Scientist: The target is a stress-response A/B barrel domain-containing protein from Verrucomicrobiales: MKNKYPLAQSLFILVMSFSLAVAHSEESKKATDAKLHQIGLVWLKDAGDEETRQKVIDAVHEFGRAIPEVKSAVVGTSAGQESPYLDTSYDLCFILTFEDEESRQRYNEHPVHQKAAQEVFLPLSEKLQFYLFVSQ

The starting minibinder, 74 residues long, is: MSEEERIKAALAEAEKELEEIAENAGDEEDKEEAKRLAKLARDLRSNDDGNIHQYQMAYNLAQSFIKKVAKEEQ

Co-folded model of the target and the binder:
């Protein structure tokens, strides 16, 4: 947490959104509809074990169900398309949607997430990869 | 020093602090959680295929818990 500078991005976004929200109702709705999304890619230690895969899937669904800041949680396996343009090396992919970075940090600190990170994601994964993006 | 090496070193320091809590905390639940988090940090640091995202996640878990214990002592 101390080594992250999400505040600079949040502050920049907040300043831009605040100005637009005051000026226009429809653009205010569009600005408040702008959301933060976290993509997670999971490579499992026991790739191919259905029970292990299901534990991760269940954990992500629990984030969506139990953590108010998680506005949407989508999780699944690779679609199976083989192509040189697609990286299909991961076992699972999930996308979580938050209102903003403050919400994502509350998710990070939420007991449901901390328990899953500790009991599911870290012990069962060979590799984890995260990306963060803002929808337009 | 790479960012990965930096986070691994920070995780090692957090592991030592967790071990101290595991030994000295008055609250049994805190002792057990400290032990679990220290083991996670130790196992992860010895994993040849681990990466910065895993180290960061474990570090964040450790820091969140250490902060919680510090608040309880106030």
């Amino acid at each position: 947490m101390k080594n992250k500078y999400p505040l600079a991005q949040s502050l920049f976004i907040l300043v831009m959104s605040f100005s637009l929200a005051v000026a226009h109702s429809e653009e205010s709705k569009k600005a408040t509809d702008a959301k933060l999304h976290q993509i997670g890619l999971v490579w499992l230690k026991d790739a191919g074990d259905e029970e292990t895969r299901q534990k991760v899937i269940d954990a992500v669904h629990e984030f969506g169900r139990a953590i108010p800041e998680v506005k949407s949680a989508v999780v699944g396996t690779s679609a199976g398309q083989e192509s040189p343009y697609l990286d299909t090396s991961y076992d699972l992919c999930f996308i979580l949607t938050f209102e903003d970075e403050e919400s994502r940090q509350r998710y990070n600190e939420h007991p449901v997430h901390q328990k899953a990170a500790q009991e599911v994601f870290l012990p069962l994964s060979e590799k984890l990869q995260f990306y963060l993006f803002v929808s337009q | 020093m790479s960012e990965e090496e930096r986070i691994k070193a920070a995780l090692a320091e957090a592991e030592k602090e967790l071990e101290e809590i595991a030994e000295n905390a008055g609250d049994e639940e805190d002792k057990e959680e400290a032990k679990r988090l220290a083991k996670l940090a130790r196992d992860l640091r010895s994993n040849d295929d681990g990466n910065i995202h895993q180290y960061q996640m474990a570090y964040n878990l450790a820091q969140s818990f250490i902060k919680k214990v510090a608040k309880e002592e106030q």

Where do they meet?

Colleague: All structures and outcomes here are computed, not measured. The site spans a target helix, bearing Gln114, Ala117, Gln118 and Leu122, and a strand running from Glu126 to Phe130. The binder covers it with its second and third helices and the loop between them. Replacements are always in the binder, and residues numbered above 100 are always the target's.

Scientist: What happens with L37F, L44M, A58N and L61E?

Colleague: The modelled interface deteriorates sharply, leaving no reliable pose. Leu37 and Leu61 normally rest against the target helix, while Leu44 and Ala58 graze Leu122. Burying a charge at 61 may be costly, but any of the four could contribute.

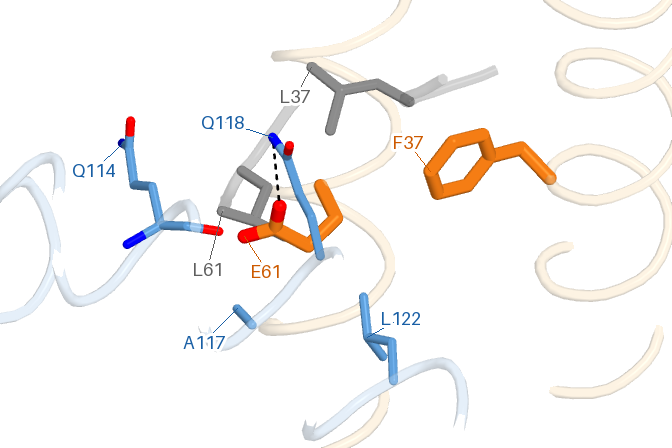
L61E and L37F near target Gln114, Ala117, Gln118 and Leu122, with old side chains gray, new ones orange and target residues blue. Only one of the repeated predictions is pictured each time, with dashes for its possible hydrogen bonds; the text goes by what most predictions agree on, which may be fewer bonds.

Scientist: And L37K with M57K?

Colleague: This variant is expected to reduce affinity greatly, and its placement is uncertain. Met57 nestles among Ala117, Leu122, Leu128 and Phe130, a nonpolar patch that probably cannot accommodate lysine's charge. Leu37's packing on Gln118 is also at stake.

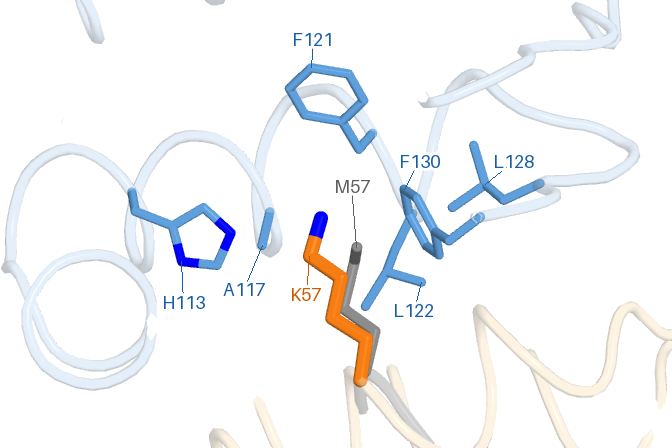
M57K laid onto the earlier pose, near target Ala117, Leu122, Leu128 and Phe130.

Scientist: What about I7E and L44F?

Colleague: They are predicted to diminish binding severely, with no dependable pose. Ile7 has no steady target contact, so glutamate there might disturb the binder's own fold. Phenylalanine may be too bulky where Leu44 skims Leu122.

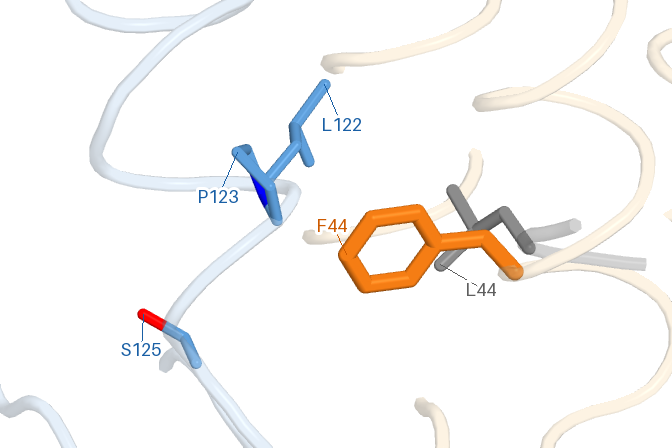
L44F near target Leu122, Pro123 and Ser125.

Scientist: I7T together with L40K?

Colleague: The modelled interface deteriorates, and the docking is unresolved. Leu40 lies against Gln118 and Leu122, where a charged tip plausibly fits poorly, though the replacement at 7 may share the blame.

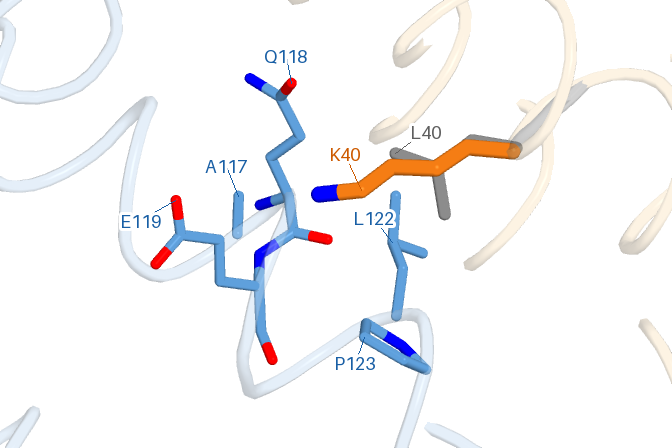
L40K laid onto the earlier pose, near target Gln118, Leu122 and Pro123.

Scientist: How do R36Q, L37P, A58S and L61F fare?

Colleague: The set is expected to reduce affinity, again without a trustworthy pose. All four positions border the target helix. Proline lacks the backbone hydrogen a helix needs, so it may distort the binder where Leu37 meets Gln118, but it isn't tested alone.

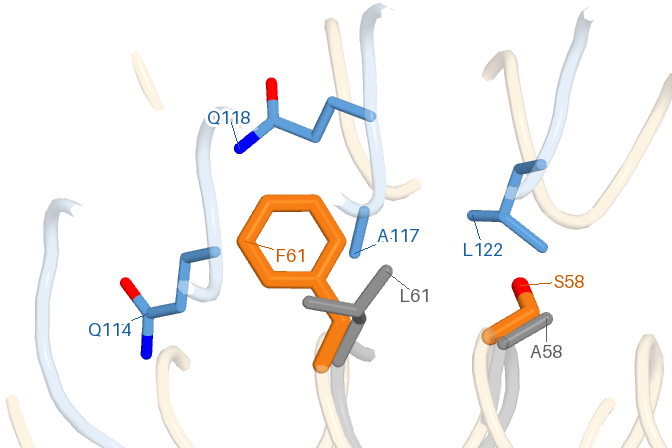
L61F and A58S near target Gln114, Ala117, Gln118 and Leu122.

Scientist: Suppose we take L44Q and Q54E.

Colleague: The pair is predicted to diminish binding, and no clear pose emerges. Gln54 hydrogen-bonds to the backbone of Ser125 and Glu126. Glutamate cannot donate such bonds and brings negative charge near Glu126, while Gln44 puts a polar group by Leu122. Either could matter.

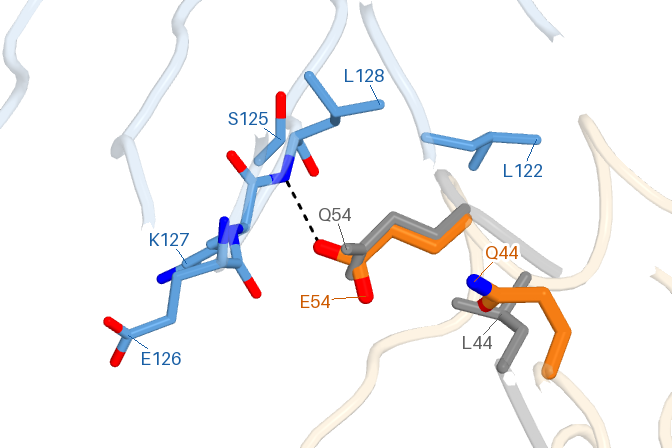
Q54E and L44Q near target Leu122, Ser125, Glu126 and Leu128.

Scientist: What do L37H and L61I do?

Colleague: The modelled interface holds about level. His37 still leans on Gln118, and Ile61 keeps leucine's contacts with Gln114, Ala117 and Gln118, although binder Ser64 loses its hydrogen bond to Gln114. Both positions seem to allow some variation.

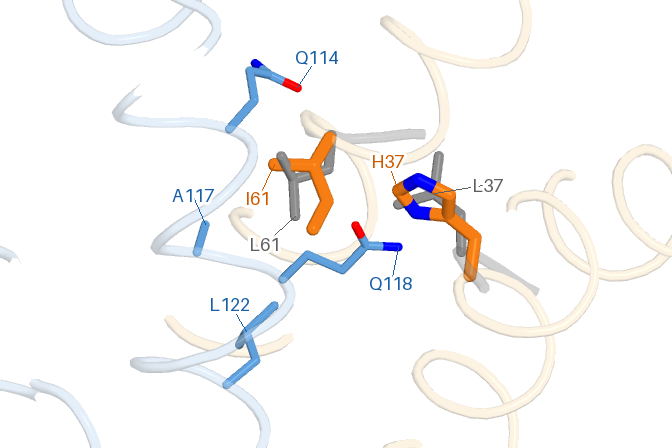
L61I and L37H near target Gln114, Ala117 and Gln118.

Scientist: And L37M, M57E, A58I and N60M?

Colleague: Together they are expected to reduce affinity drastically, with no credible pose. As with lysine, a charge in Met57's nonpolar patch is the natural suspect, though both variants carry other replacements. The starting design is still the incumbent.

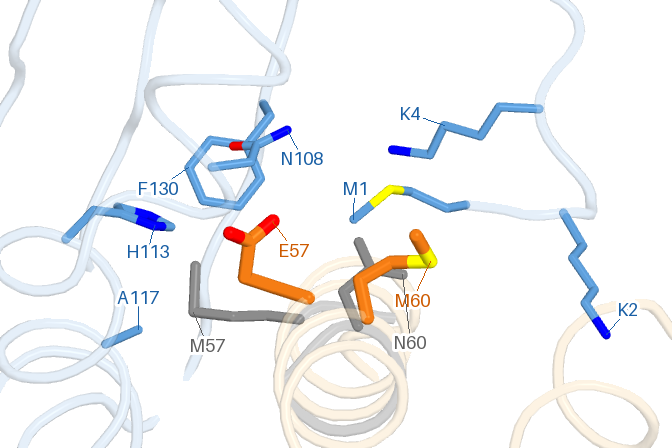
M57E and N60M laid onto the earlier pose, near target His113, Ala117 and Phe130.

Scientist: Does R6Q with D49H change things?

Colleague: Predicted binding is essentially unchanged. Position 6 has no lasting target contact either way. His49 removes Asp49's like-charge pairing with Glu126 but also most of the packing there, so the effects may cancel.

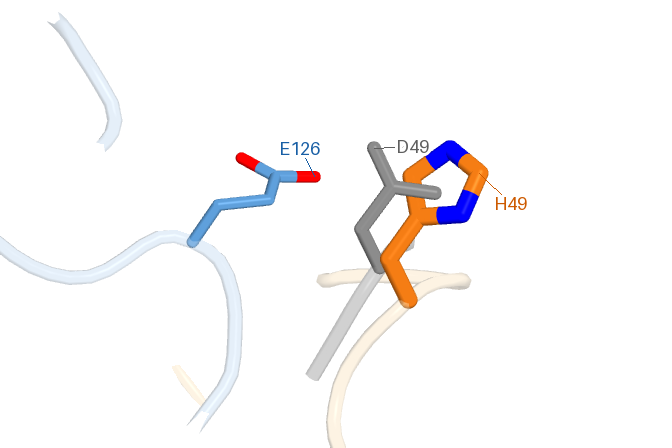
D49H near target Glu126.

Scientist: What of E33K, R36E, D49N and H53D?

Colleague: The modelled interface improves, and this variant becomes the incumbent. Neutral Asn49 keeps the packing on Glu126 and hydrogen-bonds to it, where aspartate presumably repelled it. Asp53 gives up histidine's packing on Leu128, retains a hydrogen bond to Gln129 and adds one to Phe130's backbone. Positions 33 and 36 still only brush Gln118. The strand contacts look the likelier explanation, but none is isolated.

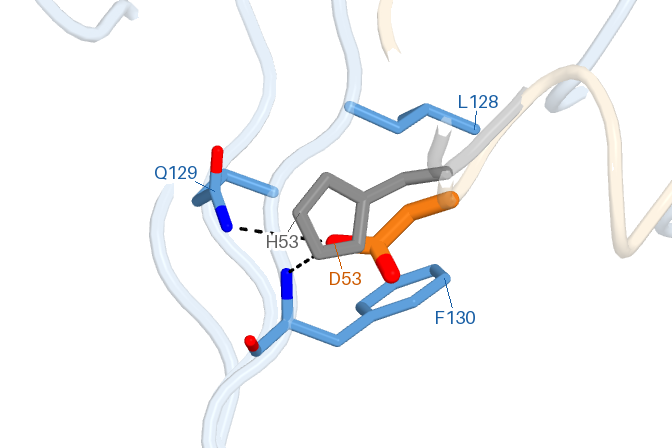
H53D near target Leu128, Gln129 and Phe130.

Scientist: From there, L44V and Q63M?

Colleague: They are predicted to boost binding greatly, and both are kept. Val44 packs against Leu122, which leucine hardly reached, while Met63 makes no steady contact. Binder Ala58 now meets Leu122 too, and Glu36 hydrogen-bonds to Gln118, though Leu61 leaves Ala117. Perhaps the smaller side chain lets the helices settle closer, but the two replacements aren't separated.

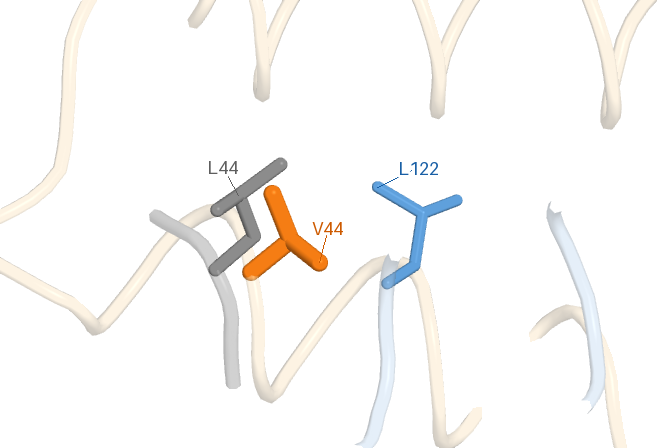
L44V near target Leu122.

Scientist: How about L40F, D53S, Q54H and L61M?

Colleague: The modelled interface deteriorates badly, and the binder adopts a different pose. Ser53 lacks aspartate's bonds to Gln129 and Phe130, bonding to Leu128's backbone instead. His54 trades glutamine's backbone bonds at Glu126 and Leu128 for a bond to Ser125. Phe40 and Met61 lie differently along the target helix. Losing the polar anchors on the strand could account for it.

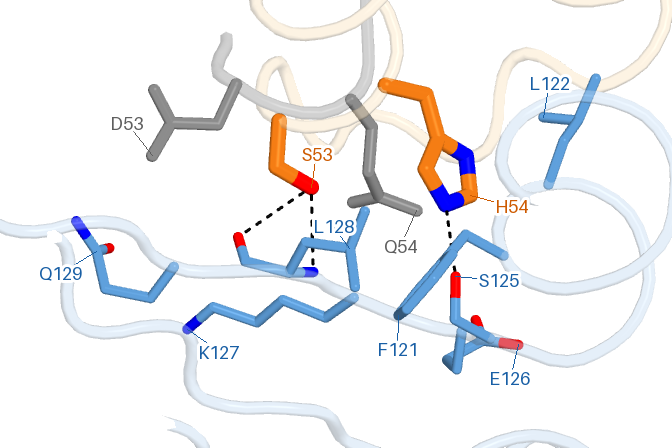
Q54H and D53S near target Ser125, Glu126, Leu128 and Gln129.

Scientist: And L40F with G50K?

Colleague: A large reduction in affinity is expected. Phe40 touches Gln118, Leu122 and Pro123 as leucine does, but the pose shifts, and binder Leu37, Val44 and Asn47 lose contacts. Lys50 bonds to Ser125's backbone yet sits near the target's positively charged Lys45. Bulk at 40, repulsion or lost glycine flexibility could each be responsible.

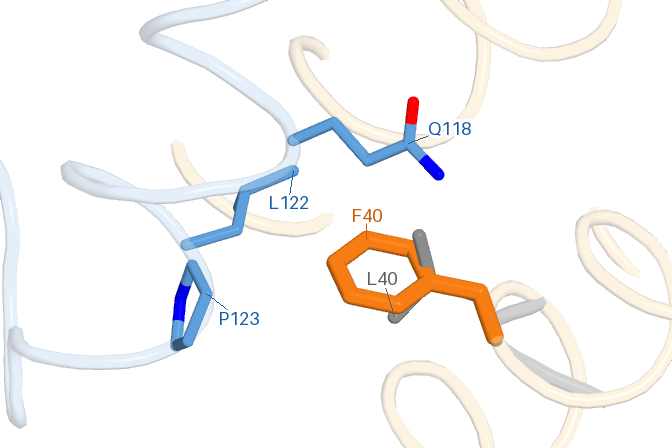
L40F near target Gln118, Leu122 and Pro123, with the old binder laid onto the new pose.

Scientist: What follows from E36K and S64P?

Colleague: Binding is predicted to diminish steeply. Lys36 loses the hydrogen bond to Gln118, and Pro64 the one to Gln114. Val44 also leaves Leu122, and Asn49 leaves Glu126, suggesting that proline disturbs the third helix and how the binder sits.

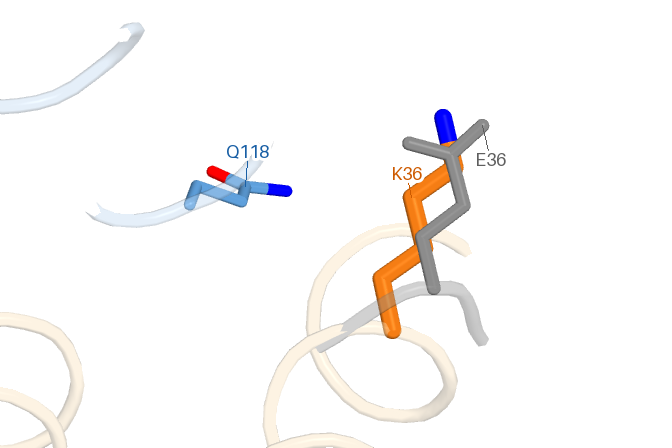
E36K near target Gln118.

Scientist: Then D27S and A58M?

Colleague: These are expected to enhance affinity, giving a new incumbent with a shifted pose. Met58 packs on Leu122 as alanine did, and its longer, flexible side chain may cover that leucine more fully. Loop position 27 has no steady target contact before or after, though an indirect effect is possible.

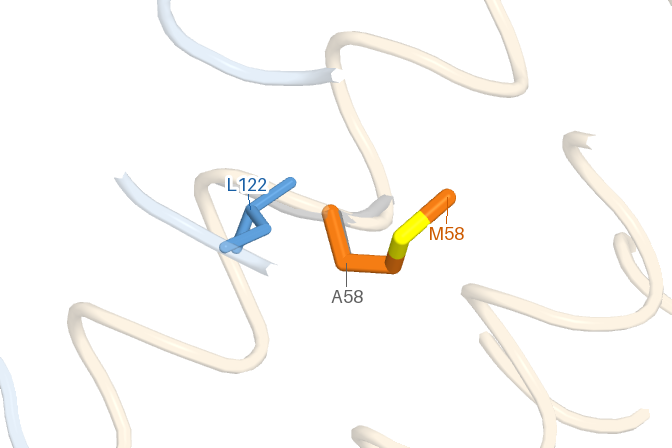
A58M near target Leu122, with the old binder laid onto the new pose.

Scientist: What do N24H and E28P bring?

Colleague: The modelled interface stays much the same. The incumbent's Asn24 makes a backbone hydrogen bond to target Lys4, and losing it appears to cost little. Position 28 is off the interface, near the start of a helix, where proline is often tolerated.

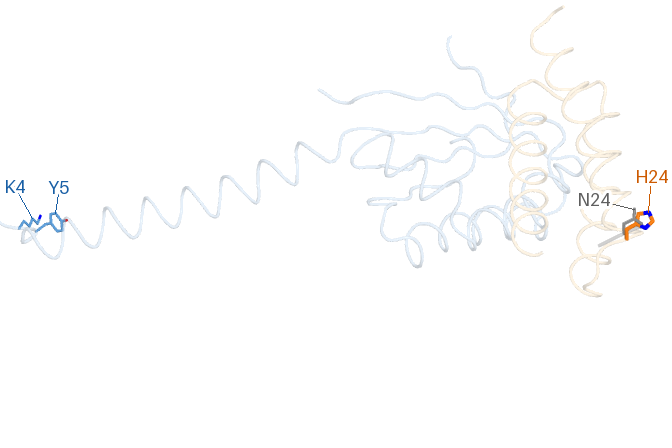
N24H near target Lys4 and Tyr5.

Scientist: And E13K with S64P?

Colleague: Here the modelled interface deteriorates markedly. Faint contacts vanish, Glu13's with target Leu7 and Ser64's with Gln114. The pose shifts, Val44 again leaves Leu122, and Asn49 bonds only to Glu126's backbone, although Met57 gains Phe121. With similar losses in both Pro64 variants, helix distortion is a reasonable inference.

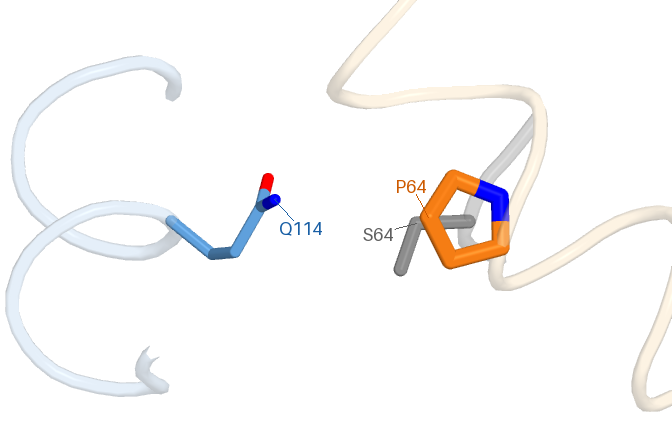
S64P near target Gln114.

Scientist: What about E13G and K33A?

Colleague: Expected affinity hardly moves. Gly13 grazes target Ala8 and Leu11 instead of Leu7, Ala33 no longer brushes Gln118, and Glu36's hydrogen bond to Gln118 disappears. These contacts seem peripheral, and the incumbent stays.

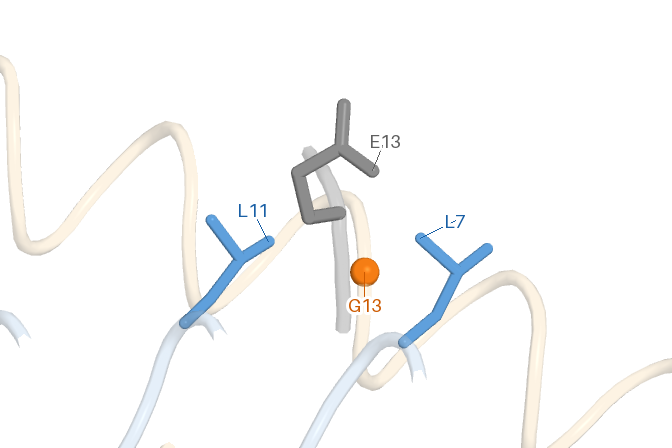
E13G near target Leu7 and Leu11.

Scientist: Which design comes out best overall?

Colleague: The one carrying D27S, E33K, R36E, L44V, D49N, H53D, A58M and Q63M. It has a confidently modelled interface and is predicted to boost binding greatly over the start: MSEEERIKAALAEAEKELEEIAENAGSEEDKEKAKELAKLARDVRSNDNGNIDQYQMMYNLAMSFIKKVAKEEQ

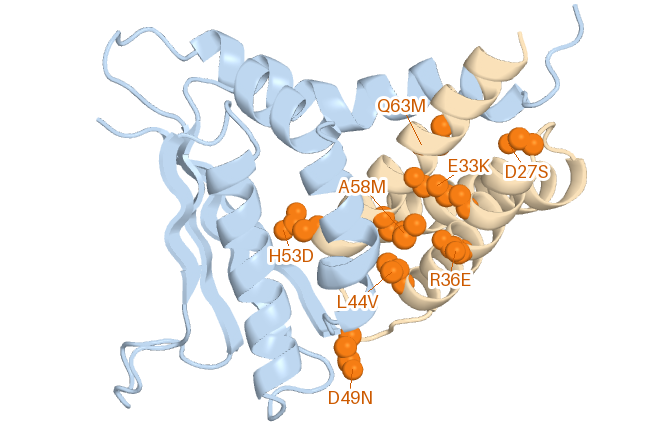
The final complex, with the target pale blue, the binder pale orange and side chains that differ from the start as orange spheres.

Scientist: So what does this target want from a binder?

Colleague: The predictions favor nonpolar cover for Leu122 and its neighbors: binder Leu40, compact Val44 and Met58, with Met57 reaching Ala117, Leu128 and Phe130. Leu37 and Leu61 flank these along the target helix and tolerate histidine and isoleucine, respectively.

Along the strand, they favor hydrogen-bonding side chains: neutral Asn49 facing Glu126, Asp53 at Gln129 and Phe130, and Asn47, Asn51 and Gln54 engaging the target's backbone.

The final model also contacts the target's N-terminus, with binder Ile21 and Val69 on Tyr5, Met63 on Leu11, Ile66 on Ala8, and Glu73 forming a salt bridge with Lys4, though these contacts are little tested.

The predictions disfavor charge at 40 or 57, phenylalanine at 40 or 44, replacing Gln54, and proline within the contacting helices. Since every variant combines replacements, each of these preferences remains an inference.